The starting design is a nanobody of 126 residues, modelled against a Parcubacteria [ribosomal protein bS18]-alanine N-acetyltransferase. Numbering is sequential along each chain, with no antibody scheme.

Target: MKSKLIIRKFSASDMERIVEIEKASFPQGAYSKTRLKNLSKKHPNDFLIAQLADEIVGYVIAYHKAGKIDFDSLAVDKKYRKLGIGKKLVEFVLNRFRKKGLKKASLEVRSSNKKAIAFFQNLGFKTTKVIKHYYRDGEDAYLMEKI

Starting binder: QVQLVESGGGPVEAGGSLRLSCAASGRKAHSANMAWFRQAPGKEREFLSVLFSSGGRTSIADSVKGRFTMSRDPAKITVYLQMNGLKPEDTAVYYCAADPYGSSRRLQSPEQYDDWGQGTQVTVSS

Predicted structure:
Amino acid sequence: MKSKLIIRKFSASDMERIVEIEKASFPQGAYSKTRLKNLSKKHPNDFLIAQLADEIVGYVIAYHKAGKIDFDSLAVDKKYRKLGIGKKLVEFVLNRFRKKGLKKASLEVRSSNKKAIAFFQNLGFKTTKVIKHYYRDGEDAYLMEKI
Amino acid sequence: QVQLVESGGGPVEAGGSLRLSCAASGRKAHSANMAWFRQAPGKEREFLSVLFSSGGRTSIADSVKGRFTMSRDPAKITVYLQMNGLKPEDTAVYYCAADPYGSSRRLQSPEQYDDWGQGTQVTVSS
Repeated sequence: MKSKLIIRKFSASDMERIVEIEKASFPQGAYSKTRLKNLSKKHPNDFLIAQLADEIVGYVIAYHKAGKIDFDSLAVDKKYRKLGIGKKLVEFVLNRFRKKGLKKASLEVRSSNKKAIAFFQNLGFKTTKVIKHYYRDGEDAYLMEKI
Repeated sequence: QVQLVESGGGPVEAGGSLRLSCAASGRKAHSANMAWFRQAPGKEREFLSVLFSSGGRTSIADSVKGRFTMSRDPAKITVYLQMNGLKPEDTAVYYCAADPYGSSRRLQSPEQYDDWGQGTQVTVSS
């Protein structure tokens, strides 16, 4: 089976599958269904779905804030990792906003999340600040930025 | 939803102290993360502190660490911001905010908070 990856806007019918991916990706920090719904309403063009055939395999929420692209959430279903889906989602967002004149981007990651840090470093993000005691369990966040 | 009422703002001289209060009520008030933000004229809202809905731990912004302390009345759904060593640059409208879903990430972002108070003005004179 060869399927083309499609990146498209979130729709209400996607919600249950996105909740599954969110919970699996952020077991101690998953957004509620209601939080995801509110983000989709506030940023209707900035909640993007990665679809492979008829299956939703990942998503990104990223929107303009204070002169930067703020990456709110990014997740790929574990079964579909190592296929470059996360990279394609990030590059899609960066290119879309670049066409609108916005090049700077930022995100937060747990200081212990070596895989996510390396992933974003390979996409040109750099840690620019340590946000002490950012998470509920007291762990620090790295602020990562791309210019 | 969570209804929020801030109080305790006002004029204060530099070096002084103020204690802001935020009374929360409504269906999800008991499970909400509660936060303080401020907004100076012409600037975006700045995160100050959050109290997590479980565990009682707080997180505080570096810009005010050591001067501001967030706390809660253990008997009520009221949170406080104790502000010591106030400076003219602390002049702003101070807002209480609630995340009624008890989220565990992105709590320094205003986007994470659905419910906001009307704000209370703090004015620090030199």

The binder's CDR3 loop makes most of the contacts. Its Arg105 pairs with target Glu22, its Arg106 with target Asp70, Asp72 and Glu108, and its Asp99 and Asp114 with target Arg35. From CDR2, Phe52, Arg57 and Ser59 meet the target loop spanning His133 to Arg136.

All structures and binding effects here are computed, not measured. Each variant makes swaps in the reference, the best binder so far.

Does the binder attach better after p.Gly102Glu in CDR3?

Prediction: Yes, it attaches better. Gly102 only grazes target Arg136, whereas Glu102 hydrogen-bonds to it through the backbone, and binder Arg106 gains a bond to target Tyr63. No salt bridge appears, so the benefit may come from how the loop settles. This variant becomes the reference.

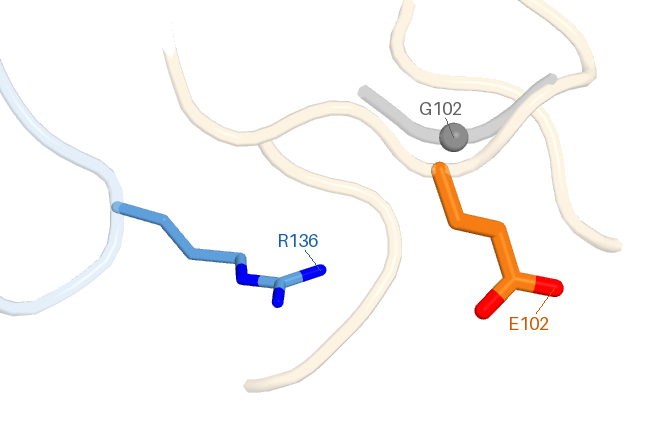
The p.Gly102Glu swap beside target Arg136, with the old side chain gray, the new one orange and target residues blue. Throughout, dashed lines are the polar contacts of just the one model drawn; a bond that most other predictions lack is treated as absent in the text.

If the binder carried p.Phe52Leu in CDR2 with p.Ser109Asp and p.Gln112Tyr in CDR3, would binding get stronger?

Prediction: No, it would weaken greatly, and no reliable pose emerges. In the reference, Phe52 rests against target Tyr135 and Arg136, Ser109 bonds to target Lys65, and Gln112 meets target Arg35. Any of the swaps could be responsible.

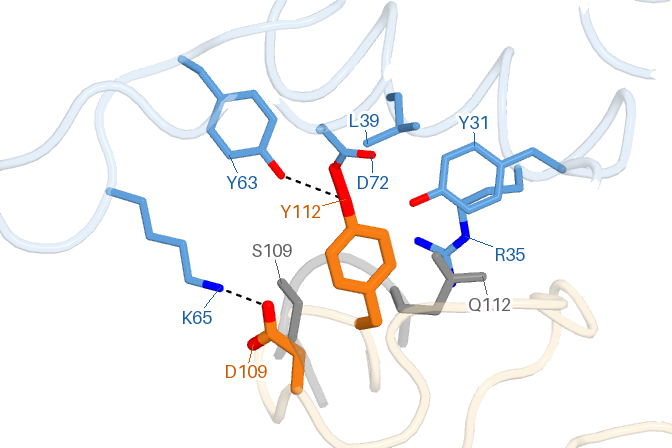
The p.Gln112Tyr and p.Ser109Asp swaps among target Tyr31, Arg35, Tyr63 and Lys65.

Would p.Gly55Asp in CDR2 be a gain or a loss for binding?

Prediction: A large loss. Neither residue holds a steady target contact, though binder Arg57 loses its bond to the backbone of target His133. Replacing flexible glycine may disturb CDR2 here, but the contacts hardly explain so big a drop.

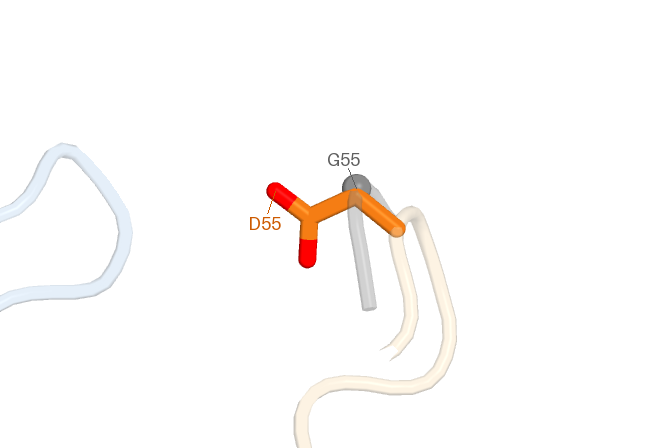
The p.Gly55Asp swap, with no target residue near enough to draw.

What would you expect from p.Ser104Thr, p.Tyr113Phe and p.Asp114Asn in CDR3?

Prediction: Expect much weaker binding. Thr104 trades a bond to the backbone of target Gln28 for one to that of Arg136, and position 113 stays marginal. Neutral Asn114 still bonds to target Asn38 but gives up the salt bridges to target Arg35 and Lys42, a plausible cost on this basic helix.

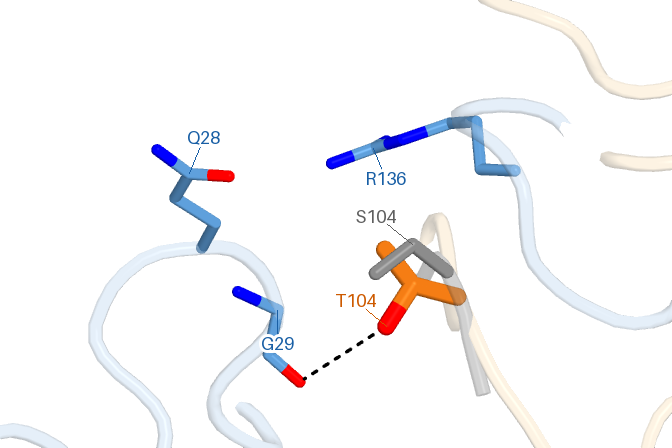
The p.Ser104Thr swap near target Gln28, Gly29 and Arg136.

Imagine a version with p.Ser59Phe in CDR2 and p.Tyr101Arg and p.Glu111Tyr in CDR3. How would its affinity compare?

Prediction: Lower than the reference. Phe59 exchanges a bond to the backbone of target His133 for contact with Ile131 and Tyr134. Tyr111 lies against target His43 without glutamate's hydrogen bond. Arg101 brings positive charge close to target Arg35, where tyrosine fitted, and repulsion may contribute.

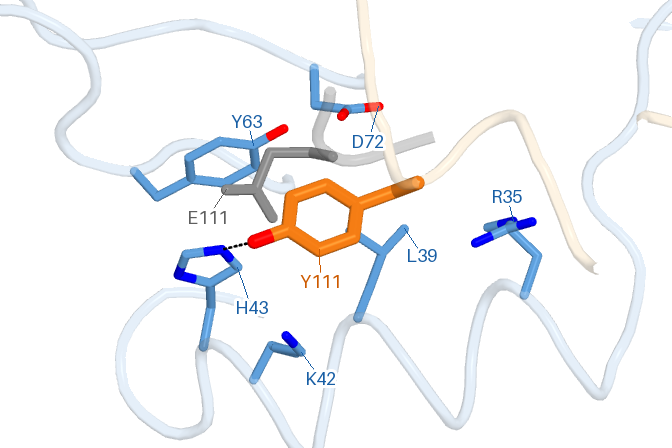
The p.Glu111Tyr swap among target Arg35, Leu39, Lys42, His43 and Tyr63.

Does the binder attach better after p.Ser104Thr, p.Arg106Asp and p.Ser109Val in CDR3?

Prediction: No, it attaches far less well, and its placement is uncertain. Asp106 would face the acidic target cluster of Asp70, Asp72 and Glu108 that arginine complements, a likely mismatch. Valine also lacks the hydroxyl with which Ser109 bonds to target Lys65.

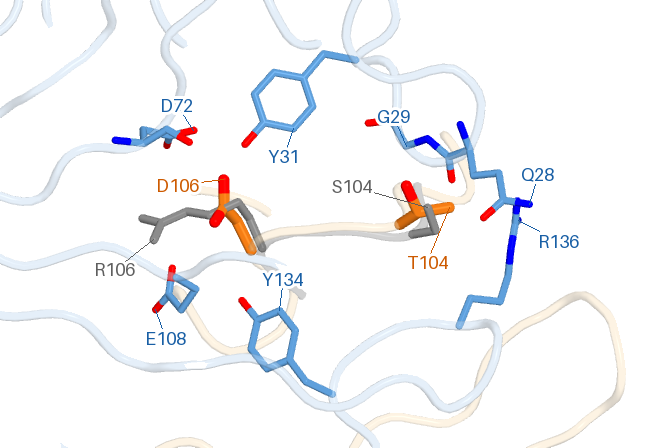
The p.Arg106Asp and p.Ser104Thr swaps, overlaid on the earlier pose near target Gln28, Asp72, Glu108 and Arg136.

With p.Arg57Gly in CDR2 and p.Tyr101Phe and p.Tyr113Lys in CDR3, would binding get stronger?

Prediction: No, it would weaken sharply, leaving no dependable pose. Glycine cannot reproduce the side-chain reach of Arg57, which bonds to the target backbone at His133, Tyr135 and Arg136. Phe101 keeps a ring, while Lys113 would add positive charge near target Arg35 and Lys42. Their separate effects are unknown.

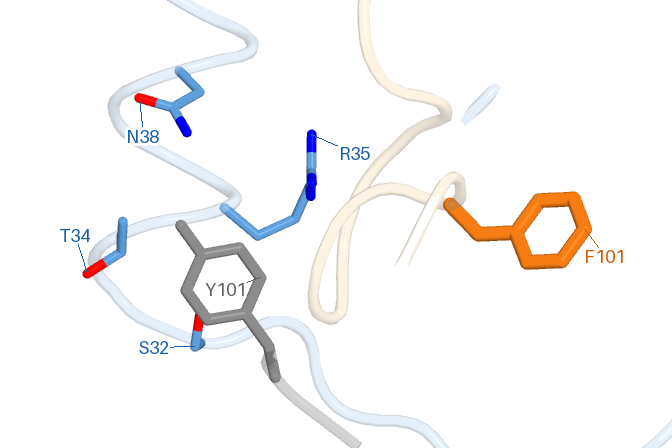
The p.Tyr101Phe swap, overlaid on the earlier pose beside target Ser32, Thr34, Arg35 and Asn38.

Would p.Gln112Ile in CDR3 be a gain or a loss?

Prediction: A loss. Isoleucine keeps the backbone bond to target Arg35 but leans on target Tyr31 instead of Arg35. Neighboring binder Glu111 loses its own backbone bond to Arg35, suggesting a small shift in the loop.

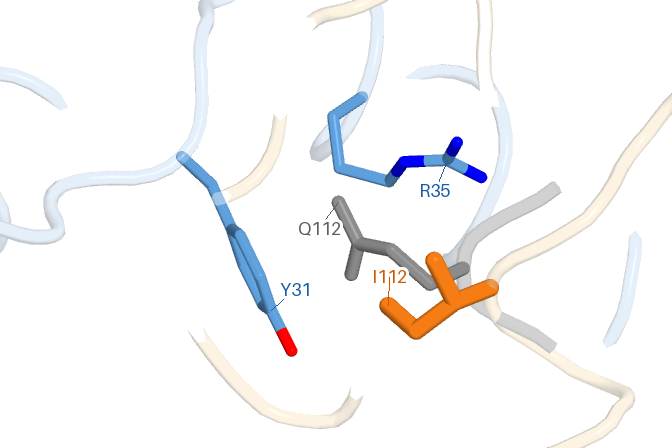
The p.Gln112Ile swap beside target Tyr31 and Arg35.

What would you expect from p.Phe52Arg in CDR2 with p.Arg106Ser and p.Gln112Asp in CDR3?

Prediction: Expect far weaker binding, with no settled pose. Ser106 is too short and uncharged to replace arginine's salt bridges, and Arg52 would put like charge beside target Arg136. Asp112 might suit target Arg35, but any benefit is hidden.

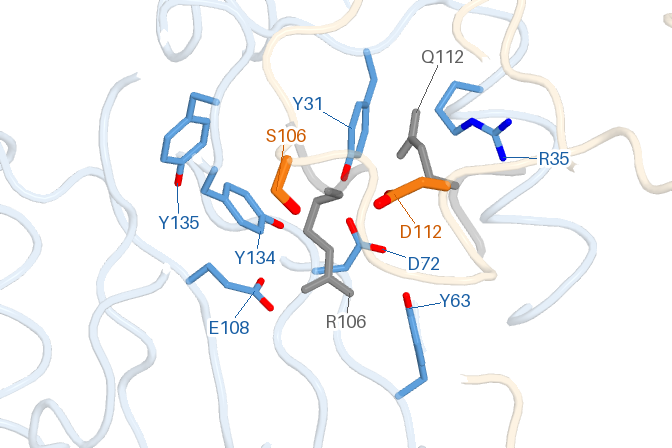
The p.Arg106Ser and p.Gln112Asp swaps, overlaid on the earlier pose near target Arg35, Asp72 and Glu108.

Imagine p.Gly55Asp in CDR2 combined with p.Gln108Arg and p.Pro110Thr in CDR3. How would affinity compare?

Prediction: Higher than the reference. Arg108 keeps glutamine's contact with target Tyr134, reaches Ile131 and bonds to the backbone of His133. Thr110 hydrogen-bonds to target Lys65, which proline only skims. Asp55 just brushes target Arg136, and binder Phe52 and Arg57 lose some contacts. Since Asp55 hurt on its own, the CDR3 pair plausibly drives the gain. All three swaps enter the reference.

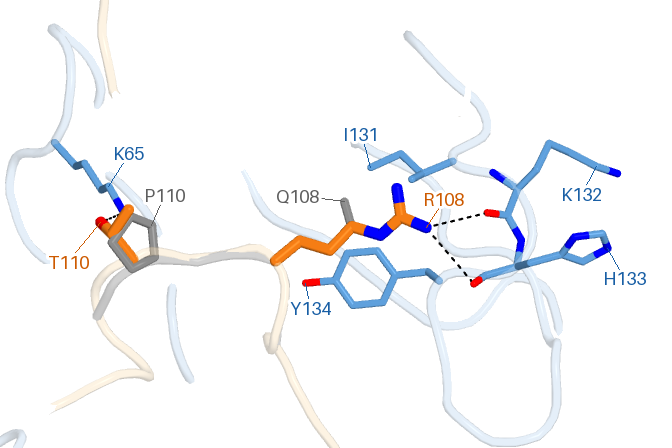
The p.Gln108Arg and p.Pro110Thr swaps near target Lys65, Ile131, His133 and Tyr134.

Does the binder attach better after p.Phe52Val and p.Ser59Arg in CDR2 and p.Tyr113Val in CDR3?

Prediction: No, it attaches much less well and cannot be placed reliably. Valine removes the ring lying against target Arg136, and bulky arginine replaces the small serine bonded to the backbone of target His133. Either could matter, as could Val113, although Tyr113 has little target contact.

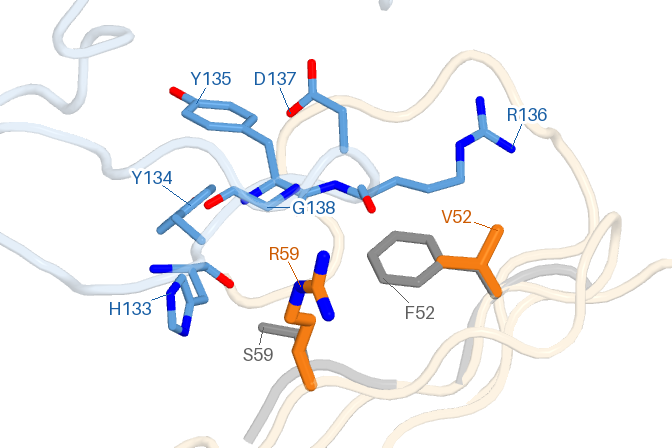
The p.Ser59Arg and p.Phe52Val swaps, overlaid on the earlier pose along target His133 to Gly138.

If CDR3 carried p.Ser104Trp, p.Arg108Lys and p.Ser109Thr, would binding get stronger?

Prediction: No, it would weaken greatly. Trp104 presses against target Gly29 and Arg136, but both it and binder Arg105 lack the earlier bonds to the Gly29 backbone. Lys108 retains only target Tyr134, suggesting that charge alone cannot stand in for arginine. Thr109 loses the bond to target Lys65, though binder Glu111 gains a salt bridge there.

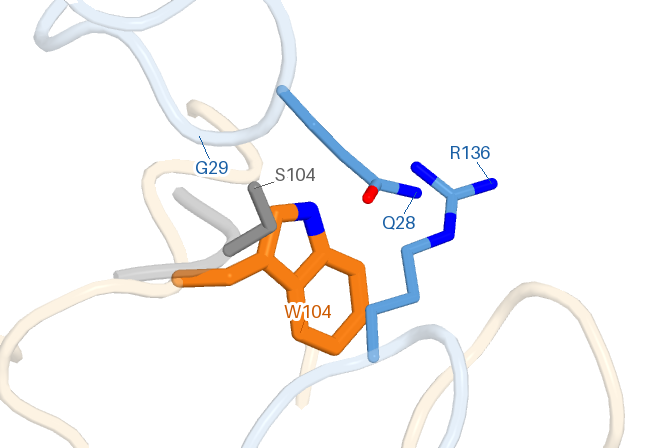
The p.Ser104Trp swap near target Gln28, Gly29 and Arg136.

Would p.Gln112Ile be a gain or a loss in the present reference?

Prediction: A loss. Here Gln112 hydrogen-bonds to target Tyr31 and Asp72, which a hydrocarbon side chain cannot do. Isoleucine keeps only the backbone bond to target Arg35, and a new bond from binder Ser104 to the backbone of target Gln28 apparently does not compensate.

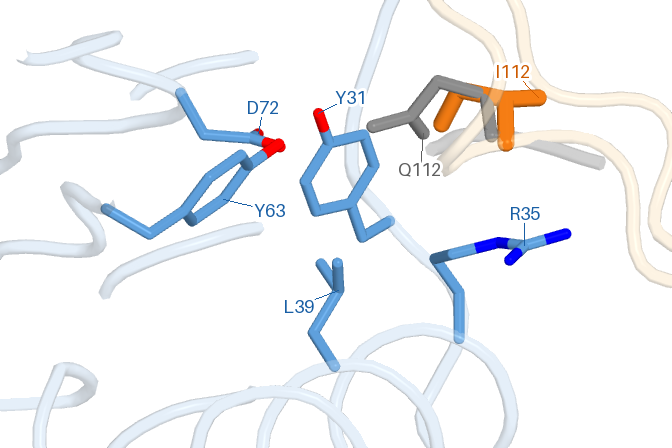
The p.Gln112Ile swap among target Tyr31, Arg35, Leu39, Tyr63 and Asp72.

What would you expect from p.Phe52Glu in CDR2 with p.Ser104Asn and p.Arg105Trp in CDR3?

Prediction: Expect much weaker binding and an unresolved pose. Arg105 fits against target Phe26 and Tyr31 while bonding to Glu22 and Ser73. Tryptophan offers bulk but no salt bridge, a likely cost, though the lost Phe52 ring and longer Asn104 may also count.

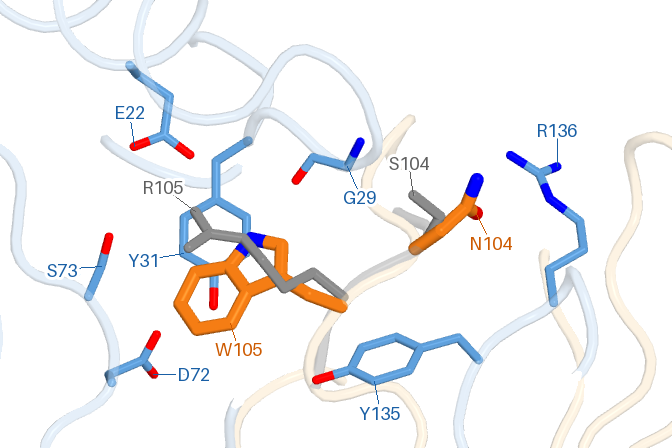
The p.Arg105Trp and p.Ser104Asn swaps, overlaid on the earlier pose near target Glu22, Gly29, Tyr31 and Ser73.

Imagine p.Phe52Gln in CDR2 with p.Ser103Asp and p.Arg106Gly in CDR3. How would affinity compare?

Prediction: Far lower than the reference, with no trustworthy pose. Glycine leaves the target's acidic cluster without its partner, and Gln52 offers no ring to target Arg136. Asp103 adds a complementary charge near target Arg35 but does not rescue the combination.

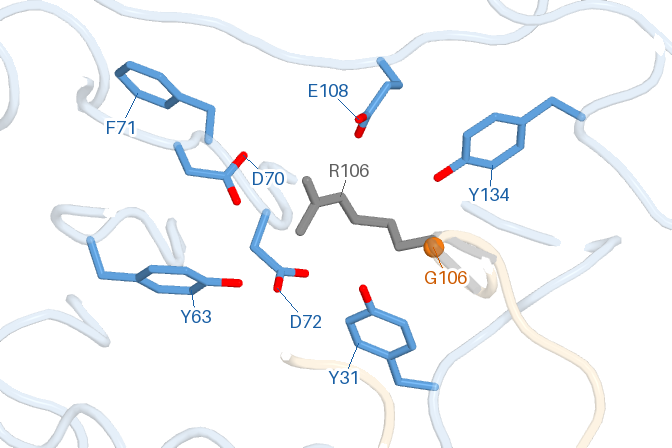
The p.Arg106Gly swap, overlaid on the earlier pose near target Tyr63, Asp70, Asp72 and Glu108.

Does the binder attach better after p.Ser104Thr, p.Leu107Pro and p.Gln112Ile in CDR3?

Prediction: Yes, it attaches better. Pro107 sits against target Tyr134, which leucine only grazes, and Ile112 now lies along target Arg35. Thr104 makes only light contact, and hydrogen bonds to target Gly29, Tyr31, Asn38 and Asp72 disappear, so contacts explain the gain poorly. Proline may stiffen the loop into a shape that suits Ile112, which hurt alone, but it is never tested separately. This variant becomes the reference.

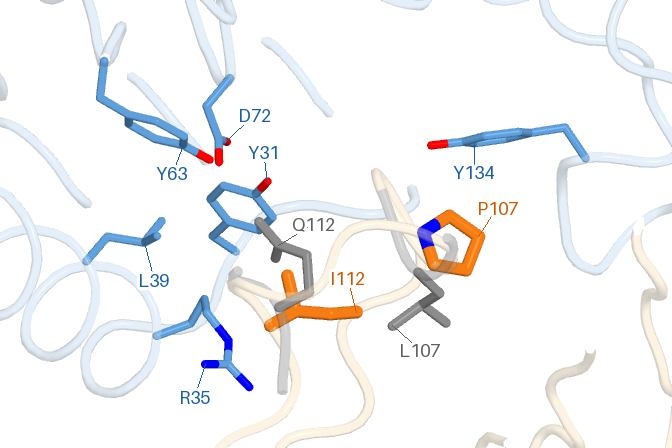
The p.Gln112Ile and p.Leu107Pro swaps near target Tyr31, Arg35 and Tyr134.

If CDR3 carried p.Glu102Pro, p.Ser109Pro and p.Glu111Asp, would binding get stronger?

Prediction: No, it would weaken sharply. Shorter Asp111 loses glutamate's hold on target Lys42, His43 and Tyr63, and binder Ser103, Ile112 and Asp114 lose their bonds to target Arg35. Neither proline contacts the target steadily, but they may bend the loop out of register.

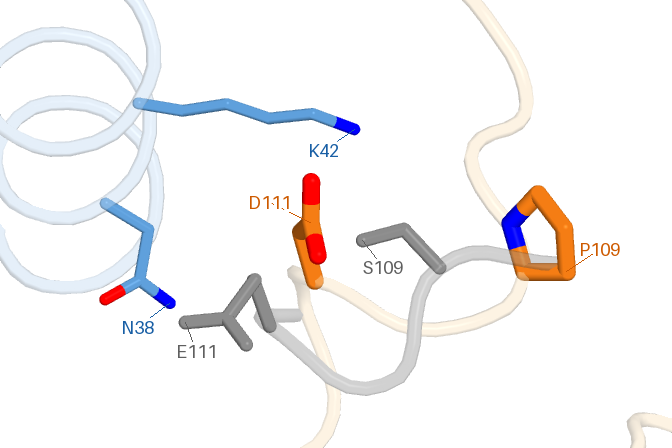
The p.Glu111Asp and p.Ser109Pro swaps near target Asn38 and Lys42, with the old binder overlaid on the new pose.

Would p.Phe52Tyr in CDR2 with p.Pro107Ser and p.Arg108Asp in CDR3 be a gain or a loss?

Prediction: A large loss, with no credible pose. Tyr52 preserves a ring, but Pro107 and Arg108, both in contact with target Tyr134, give way to small polar residues. Aspartate also seems unlikely to replace arginine's bond to the backbone of target Lys132.

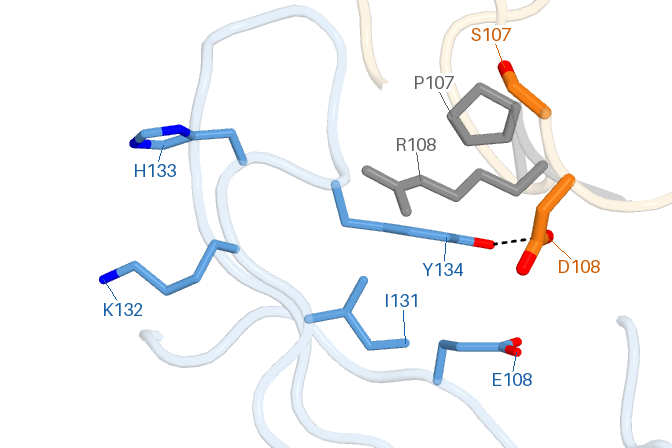
The p.Arg108Asp and p.Pro107Ser swaps near target Glu108, Ile131, Lys132 and Tyr134.

The best design overall carries p.Gly55Asp, p.Gly102Glu, p.Ser104Thr, p.Leu107Pro, p.Gln108Arg, p.Pro110Thr and p.Gln112Ile. It is predicted to bind far better than the start, with a confidently modelled interface in which Asp55 now forms a salt bridge to target Arg136.

Final binder: QVQLVESGGGPVEAGGSLRLSCAASGRKAHSANMAWFRQAPGKEREFLSVLFSSDGRTSIADSVKGRFTMSRDPAKITVYLQMNGLKPEDTAVYYCAADPYESTRRPRSTEIYDDWGQGTQVTVSS

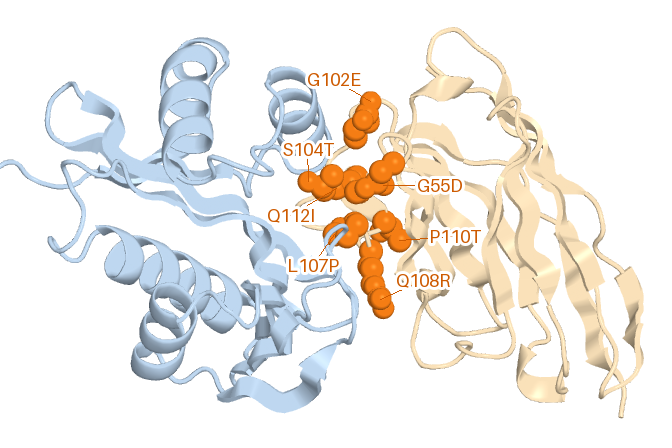
The final complex, with the target pale blue, the binder pale orange and the side chains that differ from the start as orange spheres.

For this target, the predictions favor arginines at binder positions 105 and 106, facing target Glu22 and the Asp70, Asp72 and Glu108 cluster. They favor acidic binder residues at 99 and 114 opposite target Arg35, and a full-length glutamate at 111 reaching target His43. Along the target loop from Lys132 to Arg136, the preferred binder has Phe52, Pro107 and Arg108 for close contact, with Arg57 and Ser59 bonding to the backbone. A hydroxyl at binder position 110 suits target Lys65.

The predictions discourage removing those charges, adding positive charge near target Arg35, or replacing binder Phe52, although this evidence comes from combined swaps. They favor binder Asp55 and Ile112 only in company, since each lowers predicted binding when introduced alone.